# A nanobody against a Microvirga DUF469 family protein

The starting design is a 114-residue nanobody that meets its target, a DUF469 family protein from Microvirga, with both its framework and its complementarity-determining regions (CDRs).

Target sequence: MNNEPCDRRSGKPLSEYVKIVADELPIDAVGLWQIVPQGRLGFGFEGEALTDFVRRCIAELLSRGAVPVVGGGESEHEWIVQRQYGSTPEEIIDNVVREWLANGARDEDPGGLWFALREYVWMPPG

Starting binder sequence: QVQLVESGGGLVQAEGSLRLSCLVSGDDFSSYVLGWYRQAPGKQREFVARIFSDDRTNYADSVRGRFTISKDNSKKTLYLQMGSLQPEDTAVYYCRLTDYLFYWGQGTQVTVSS

In silico complex, binder last:
Amino acid sequence: MNNEPCDRRSGKPLSEYVKIVADELPIDAVGLWQIVPQGRLGFGFEGEALTDFVRRCIAELLSRGAVPVVGGGESEHEWIVQRQYGSTPEEIIDNVVREWLANGARDEDPGGLWFALREYVWMPPG
Amino acid sequence: QVQLVESGGGLVQAEGSLRLSCLVSGDDFSSYVLGWYRQAPGKQREFVARIFSDDRTNYADSVRGRFTISKDNSKKTLYLQMGSLQPEDTAVYYCRLTDYLFYWGQGTQVTVSS
Repeated sequence: MNNEPCDRRSGKPLSEYVKIVADELPIDAVGLWQIVPQGRLGFGFEGEALTDFVRRCIAELLSRGAVPVVGGGESEHEWIVQRQYGSTPEEIIDNVVREWLANGARDEDPGGLWFALREYVWMPPG
Repeated sequence: QVQLVESGGGLVQAEGSLRLSCLVSGDDFSSYVLGWYRQAPGKQREFVARIFSDDRTNYADSVRGRFTISKDNSKKTLYLQMGSLQPEDTAVYYCRLTDYLFYWGQGTQVTVSS
């Protein structure tokens, strides 16, 4: 049974997207503002299905060595690590998703949370 | 459906300048988050610059201060102004709608001669 959801625009399956999301990391950071609308608008997920999709994408990003970050703004740093979400993948996923849901499960957050490989990240003491 | 067409590539001498353009066919251009990426020969594709719908920008460290991303909503066109070009900037440059990770266009070649 290959009833995997497919992206409405390309027809490509969910499993391919999850792989592509993590394969993006050497090229560019991946943000929640990309993931959430892909789940909602691309795959048609709502409610708990959308939440599960978001968790799965974050898990894959973390499994590839990414860490949660925000943009450096006007600083010289491209990405700045966000340690408030915890130290284990499970803690990070749970806390990121909880915050996103508490803020209304919003689609667009380009100034918000991203995930980037450590070699691109400024990690101030703390 | 959104289509992106890059242009403006070419051969330029080191320390020279070049402006790339990307025509974007889409109804809601001003709301898009758009970026430039590049792939040098034998290298992995890499991020260059991004412009958000509110005109905030990000740059890769390797191009900060030398390249400027901008857009013209009335022309539905994304730009990359490249200055102080060096041979290591030689690459195929791609514009991209950043929320659609499934698609890569054909790109435009930039060659910087020493």

Numbering is sequential along each chain and follows no antibody scheme. All structures and outcomes here come from computation, not from laboratory measurement.

The binder's framework residues Tyr37, Gln44, Arg45, Phe47 and Trp104 gather around a target stretch comprising Pro26, Ile27 and Asp28. Binder Arg50 and Arg96 form salt bridges with target Asp28 and Glu24, respectively. Binder Val33 and Asp99 rest against target Trp33, while Leu101 and Phe102 of CDR3 lie on the target helix bearing Tyr17 and Ile20.

Every mutation is in the binder. Each design is compared with the template, the best design so far, and replaces it only by improving on it.

## CDR3 and the target helix around Glu24

In the starting binder, p.Arg96Tyr sharply reduces predicted binding. The arginine pairs with target Glu24, and tyrosine has no positive charge to offer in its place. The variant cannot be placed reliably on the target, so the lost salt bridge is an inferred cause.

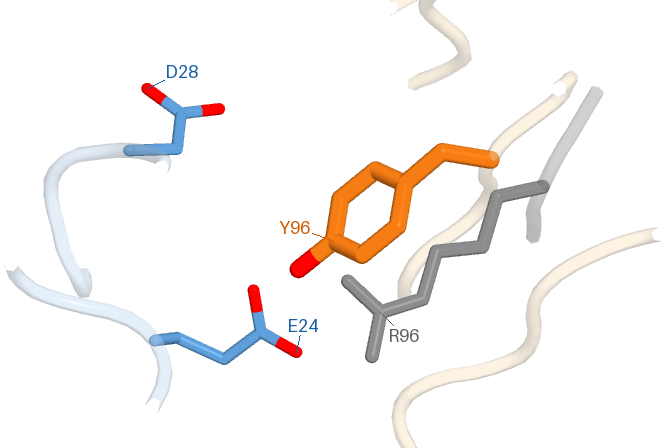
The p.Arg96Tyr site, with the old side chain in gray, the new one in orange, and target Glu24 and Asp28 in blue. Dashes in these pictures mark polar contacts in a single prediction; only those that persist from model to model count as bonds in the text.

In the variant combining p.Arg96Tyr, p.Asp99Asn, p.Tyr100Gly and p.Phe102Tyr, modelled recognition of the target is far poorer. The original residues engage target Glu24, Trp33, Arg9 and the surface around Tyr17, and no dependable arrangement emerges for their replacements. The mutation at 96 is damaging enough alone, which leaves the effects of the others unknown.

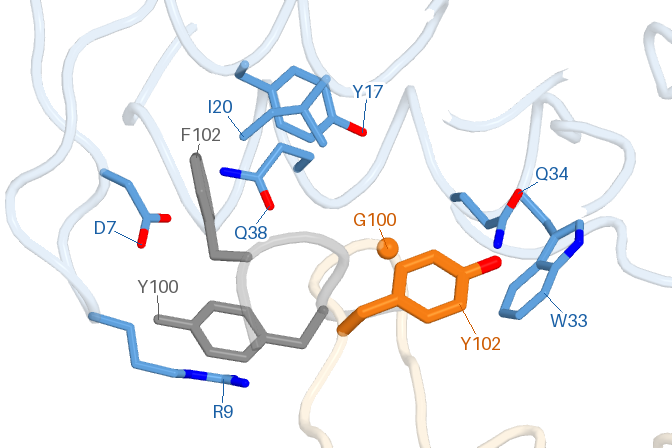
Mutations p.Phe102Tyr and p.Tyr100Gly superimposed on the template's pose, with target residues including Arg9, Tyr17 and Ile20.

For the binder carrying p.Arg96Asn, computed association is strongly disfavored relative to the template. Again the binder's placement is uncertain. A small polar amide fails as the large aromatic ring does, suggesting that target Glu24 calls for arginine's charge and reach.

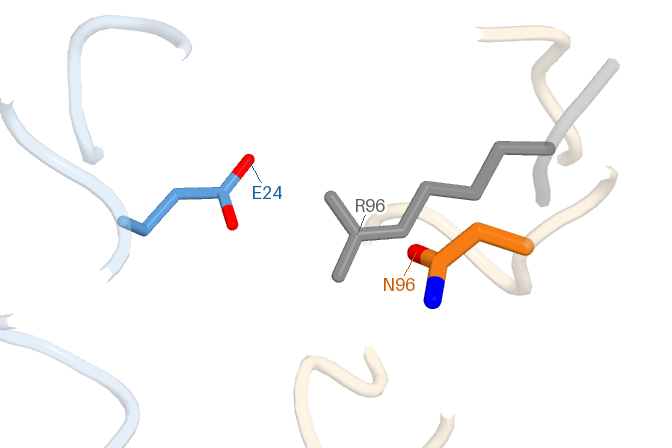
Mutation p.Arg96Asn beside target Glu24.

Together, p.Val33Leu, p.Tyr59Lys, p.Asp99Tyr and p.Phe102Val greatly reduce predicted binding. In the template, binder Val33 and Asp99 meet target Trp33, Tyr59 grazes target Glu78, and Phe102 covers target Asp7, Lys12, Tyr17 and Ile20. Valine may be too small for that last patch, but without a trustworthy pose or separate tests, no single mutation can be blamed.

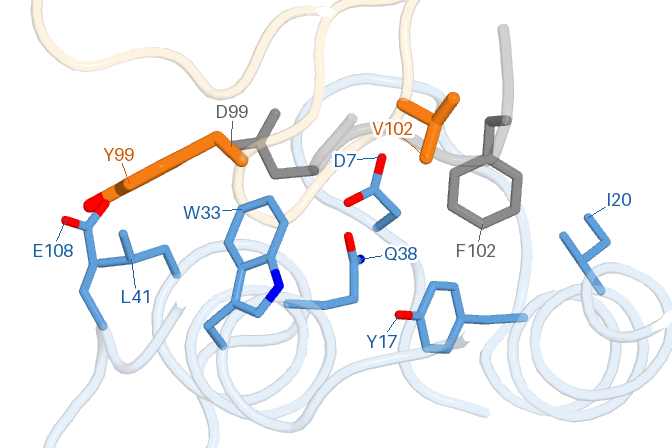
Mutations p.Phe102Val and p.Asp99Tyr superimposed on the template's pose, with target residues including Tyr17, Ile20 and Trp33.

In the p.Leu101Val variant, predicted recognition is poorer. Leucine lies against target Tyr17 and Ile20, whereas valine only brushes target Ile20 and Glu24. Binder Phe102 also loses target Asp7, and binder Trp104 loses target Ile27. Valine remains hydrophobic but is probably too short to sit well on the helix.

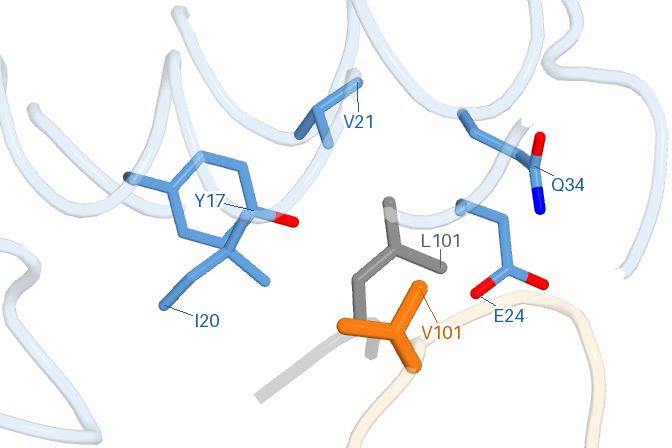
Mutation p.Leu101Val among target Tyr17, Ile20, Val21, Glu24 and Gln34.

## The loops around target Trp33 and Arg9

For the binder carrying p.Thr98Leu, modelled association is favored over the template. The backbone hydrogen bond to target Gln34 persists, and the leucine adds packing against target Trp33. Binder Leu101 also gains contact with target Gln34. A larger nonpolar side chain plausibly suits the broad indole ring of tryptophan. This design becomes the template.

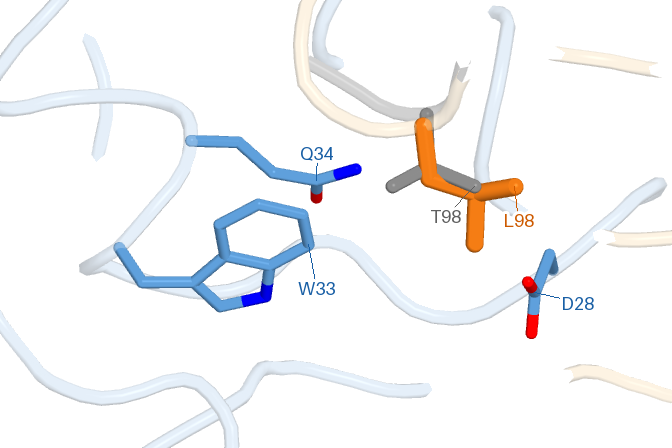
Mutation p.Thr98Leu with target Asp28, Trp33 and Gln34.

In this new template, p.Tyr32Trp does not appreciably alter predicted binding. Neither ring makes lasting contact with the target. Elsewhere, binder Leu101 trades target Gln34 for Ile20, and binder Tyr100 loses its packing against target Arg9, with no evident net effect. Tyr32 stays in the binder.

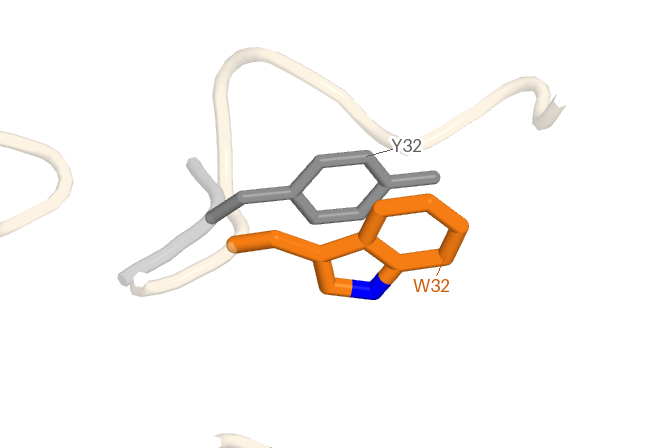
Mutation p.Tyr32Trp, with no target residue near enough to draw.

In the variant with p.Tyr59Lys, p.Asp99Thr, p.Tyr100Trp and p.Phe102Leu, computed recognition is poorer. Binder position 59 stays clear of the target, Thr99 gives up target Trp33, and Leu102 keeps only target Lys12 and Ile20. Binder Trp100 touches target Arg9, Gln38 and Leu41 but lacks tyrosine's hydrogen bond to Arg9. The losses appear to outweigh the gains, including a salt bridge from binder Arg56 to target Asp109, although individual effects cannot be separated.

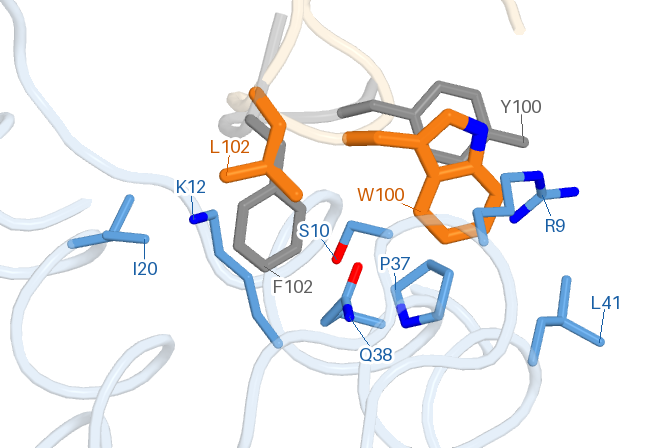
Mutations p.Phe102Leu and p.Tyr100Trp with target residues including Arg9, Lys12, Ile20, Gln38 and Leu41.

For the binder carrying p.Leu101Gln, predicted association is disfavored relative to the template. Leucine touches target Gln34, but glutamine lies against target Arg9. Binder Phe102 loses target Asp7, Lys12 and Tyr17, while binder Arg56 pairs with target Asp109. Like valine, the polar glutamine disturbs its neighbor, suggesting that leucine helps position the adjacent aromatic ring.

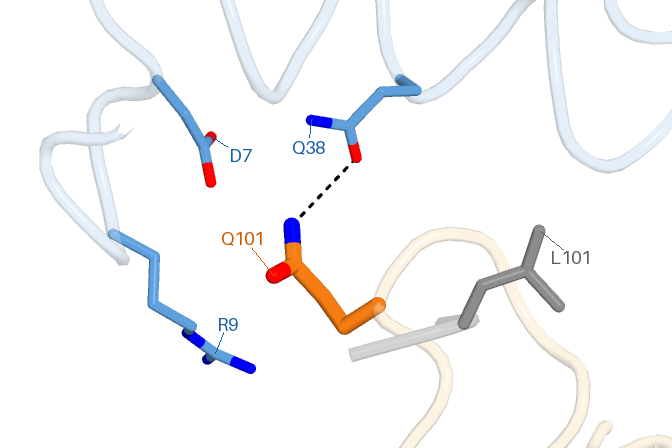
Mutation p.Leu101Gln near target Asp7, Arg9 and Gln38, with the old binder superimposed on the new pose.

In the same template, p.Tyr100Glu leaves predicted binding essentially unaltered. Tyrosine's packing and hydrogen bond with target Arg9 give way to a salt bridge with that residue, and binder Leu101 loses target Gln34. One way of engaging the arginine seems to substitute for another, and the mutation is not kept.

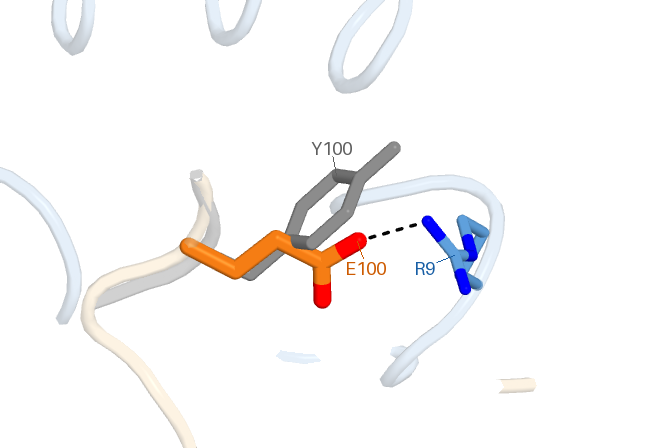
Mutation p.Tyr100Glu beside target Arg9.

In the p.Asp99Glu variant, modelled recognition is better. Both acids rest against target Trp33, so the contacts alone do not explain the gain. Glutamate's extra methylene may let it fit more comfortably along the ring. The template now carries Leu98 and Glu99.

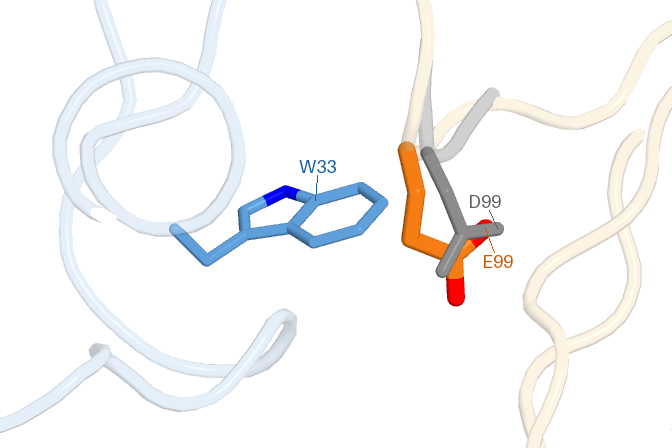
Mutation p.Asp99Glu beside target Trp33.

## The CDR3 aromatic site and the CDR2 edge

For the binder carrying p.Phe102Trp, computed association is on par with the template. Tryptophan retains target Asp7, Lys12, Tyr17 and Ile20, extends to target Glu16, Gln38 and Phe43, and forms a hydrogen bond with Gln38. A wider footprint need not mean a better design, and the template keeps phenylalanine.

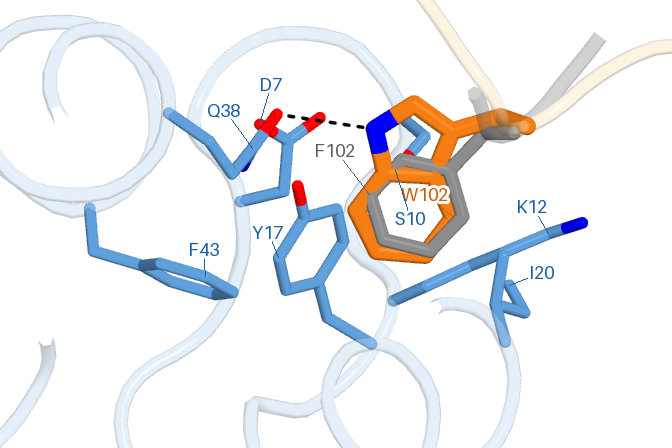
Mutation p.Phe102Trp with target residues including Tyr17, Ile20, Gln38 and Phe43.

In this binder, p.Asn58Arg makes no clear difference to predicted binding. Asparagine has no stable partner, and the longer arginine only skims target Gly72 and Gly73. Such glancing contact probably contributes little. The template is unchanged.

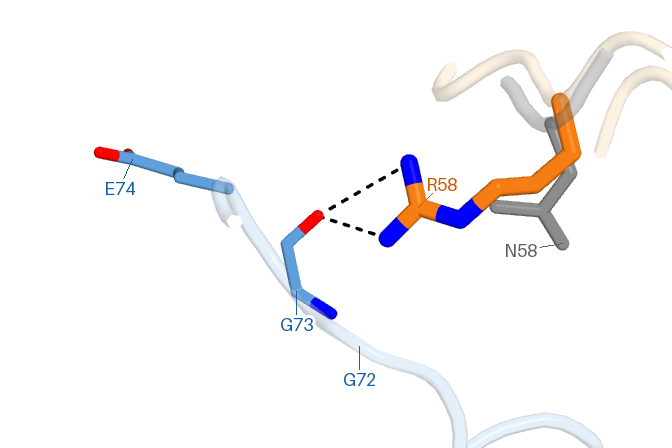
Mutation p.Asn58Arg near target Gly72, Gly73 and Glu74.

In the p.Phe52Leu variant, recognition is predicted to remain intact. Either side chain sits against target Pro110, and the variant adds a hydrogen bond from binder Tyr100 to target Ser10. The proline seems to accept an aliphatic partner as readily as an aromatic one. With no gain, binder Phe52 stays.

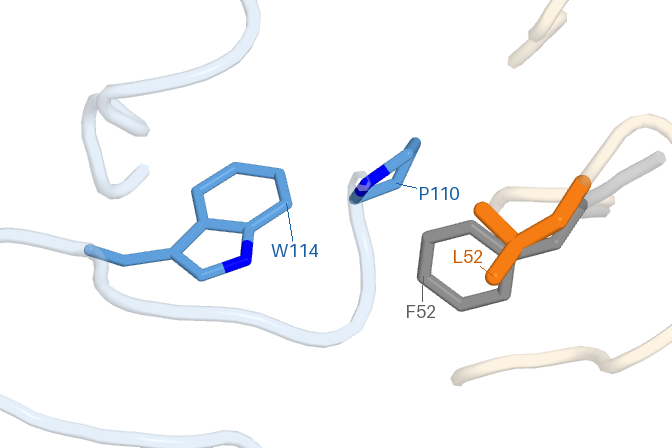
Mutation p.Phe52Leu with target Pro110 and Trp114.

For the binder carrying p.Ser53Gly, p.Asn58Arg, p.Tyr100Asp and p.Phe102Trp, modelled association is favored over the template. Binder Arg58 now donates hydrogen bonds to the backbone of target His77 and Glu78, and binder Trp102 makes its broader contact, including the hydrogen bond to target Gln38. Binder position 53 has no steady partner before or after, while Asp100 relinquishes tyrosine's contacts with target Asp7 and Arg9.

The mutations at 58 and 102 are each neutral alone, and the other two are untested singly, so the credit belongs to the combination. All four enter the template.

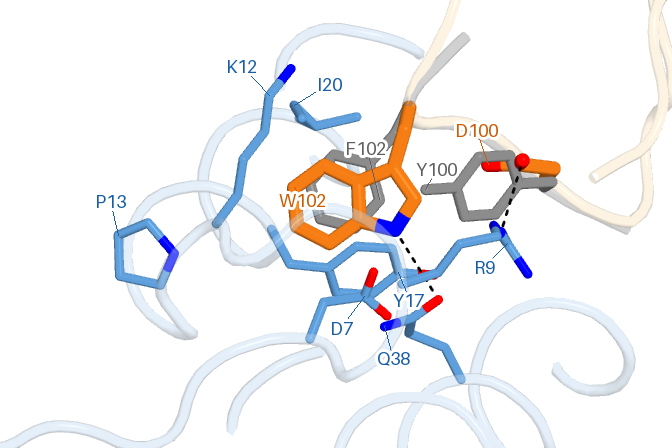
Mutations p.Phe102Trp and p.Tyr100Asp with target residues including Asp7, Arg9, Tyr17 and Gln38.

## CDR3 between target Glu24 and Trp33

In this template, p.Arg96Glu severely reduces predicted binding. The salt bridge with target Glu24 becomes a close approach of negative charges. Binder Leu101 gains contact with that target glutamate, but binder Trp102 loses its hydrogen bond to target Gln38 and binder Trp104 leaves target Ile27. Together with the tyrosine and asparagine results, this points to a need for positive charge at 96.

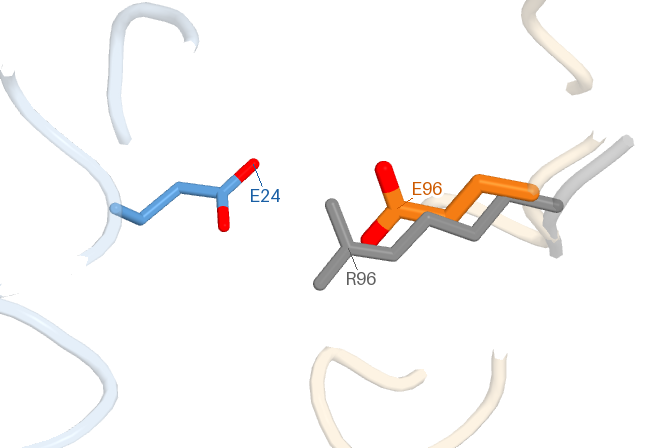
Mutation p.Arg96Glu beside target Glu24.

In the p.Glu99Ile variant, computed recognition is about the same. Isoleucine preserves the contact with target Trp33 and also reaches target Pro37. This suggests that packing matters more here than negative charge, a reading consistent with glutamate's advantage over aspartate. The template retains Glu99.

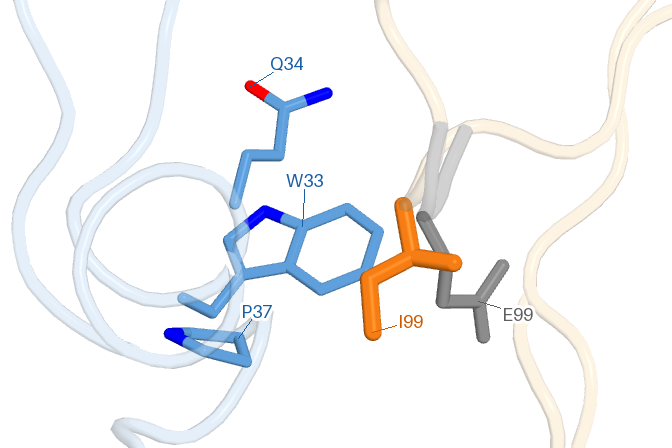
Mutation p.Glu99Ile with target Trp33, Gln34 and Pro37.

For the binder carrying p.Val33Ile, p.Glu99Leu, p.Leu101Val and p.Tyr103Phe, predicted association is heavily disfavored relative to the template. Binder Ile33 keeps target Trp33 and Pro110, but Leu99 scarcely reaches that tryptophan. Binder Val101 exchanges packing against target Gln34 for faint contact with Ile20 and Glu24, and binder Phe103 loses a light touch on target Ser10 and Lys12.

Binder Trp102 also loses target Asp7 and Glu16 and its hydrogen bond to Gln38. This echoes the effect of p.Leu101Val alone, although the other mutations may share responsibility.

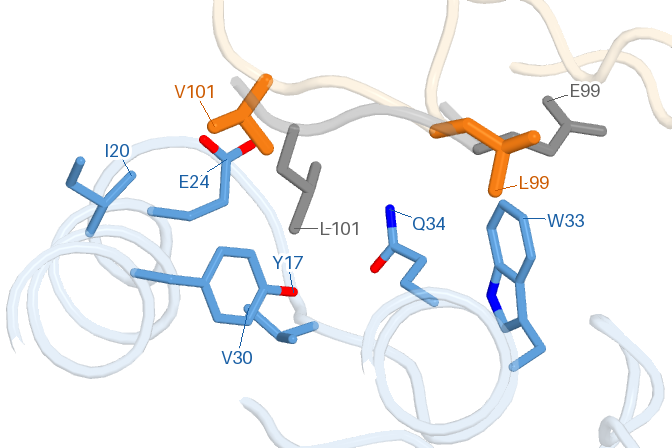
Mutations p.Leu101Val and p.Glu99Leu with target residues including Ile20, Glu24, Trp33 and Gln34.

## The whole interface

The best design carries p.Ser53Gly, p.Asn58Arg, p.Thr98Leu, p.Asp99Glu, p.Tyr100Asp and p.Phe102Trp. Its interface is modelled with confidence, and its predicted binding is far better than that of the starting design.

Final binder sequence: QVQLVESGGGLVQAEGSLRLSCLVSGDDFSSYVLGWYRQAPGKQREFVARIFGDDRTRYADSVRGRFTISKDNSKKTLYLQMGSLQPEDTAVYYCRLLEDLWYWGQGTQVTVSS

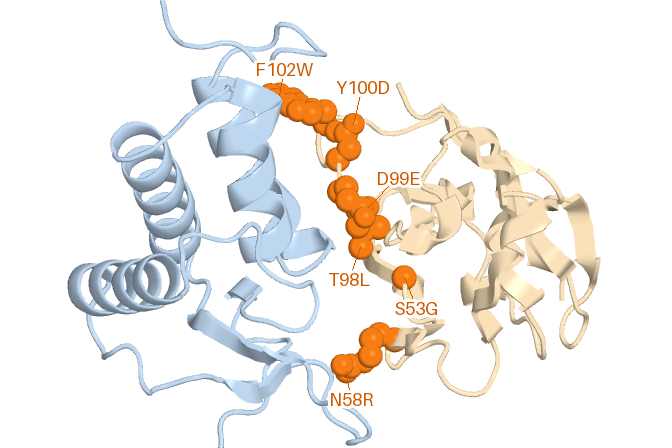
The final complex, with the target in pale blue, the binder in pale orange, and side chains that differ from the start as orange spheres.

Against this target, the predictions favor a binder with arginine at 96 opposite target Glu24 and leucine at 101, where it appears to support its neighbor. They favor a large aromatic side chain at 102, either phenylalanine or tryptophan, over target Tyr17 and Ile20. Beside target Trp33, they prefer leucine at 98 and glutamate or isoleucine at 99.

The framework contacts around target Ile27 and the salt bridge from binder Arg50 to target Asp28 appear in both the starting and final designs, though no mutation tests them directly. Binder positions 32, 52, 58 and 100 tolerate the single substitutions tried, and Arg58 belongs to a favorable combination with Gly53, Asp100 and Trp102.

The changes to avoid, on these predictions, are removing or reversing the charge at 96, placing a shorter or polar residue at 101, and combining mutations that thin the packing at 99 and 102.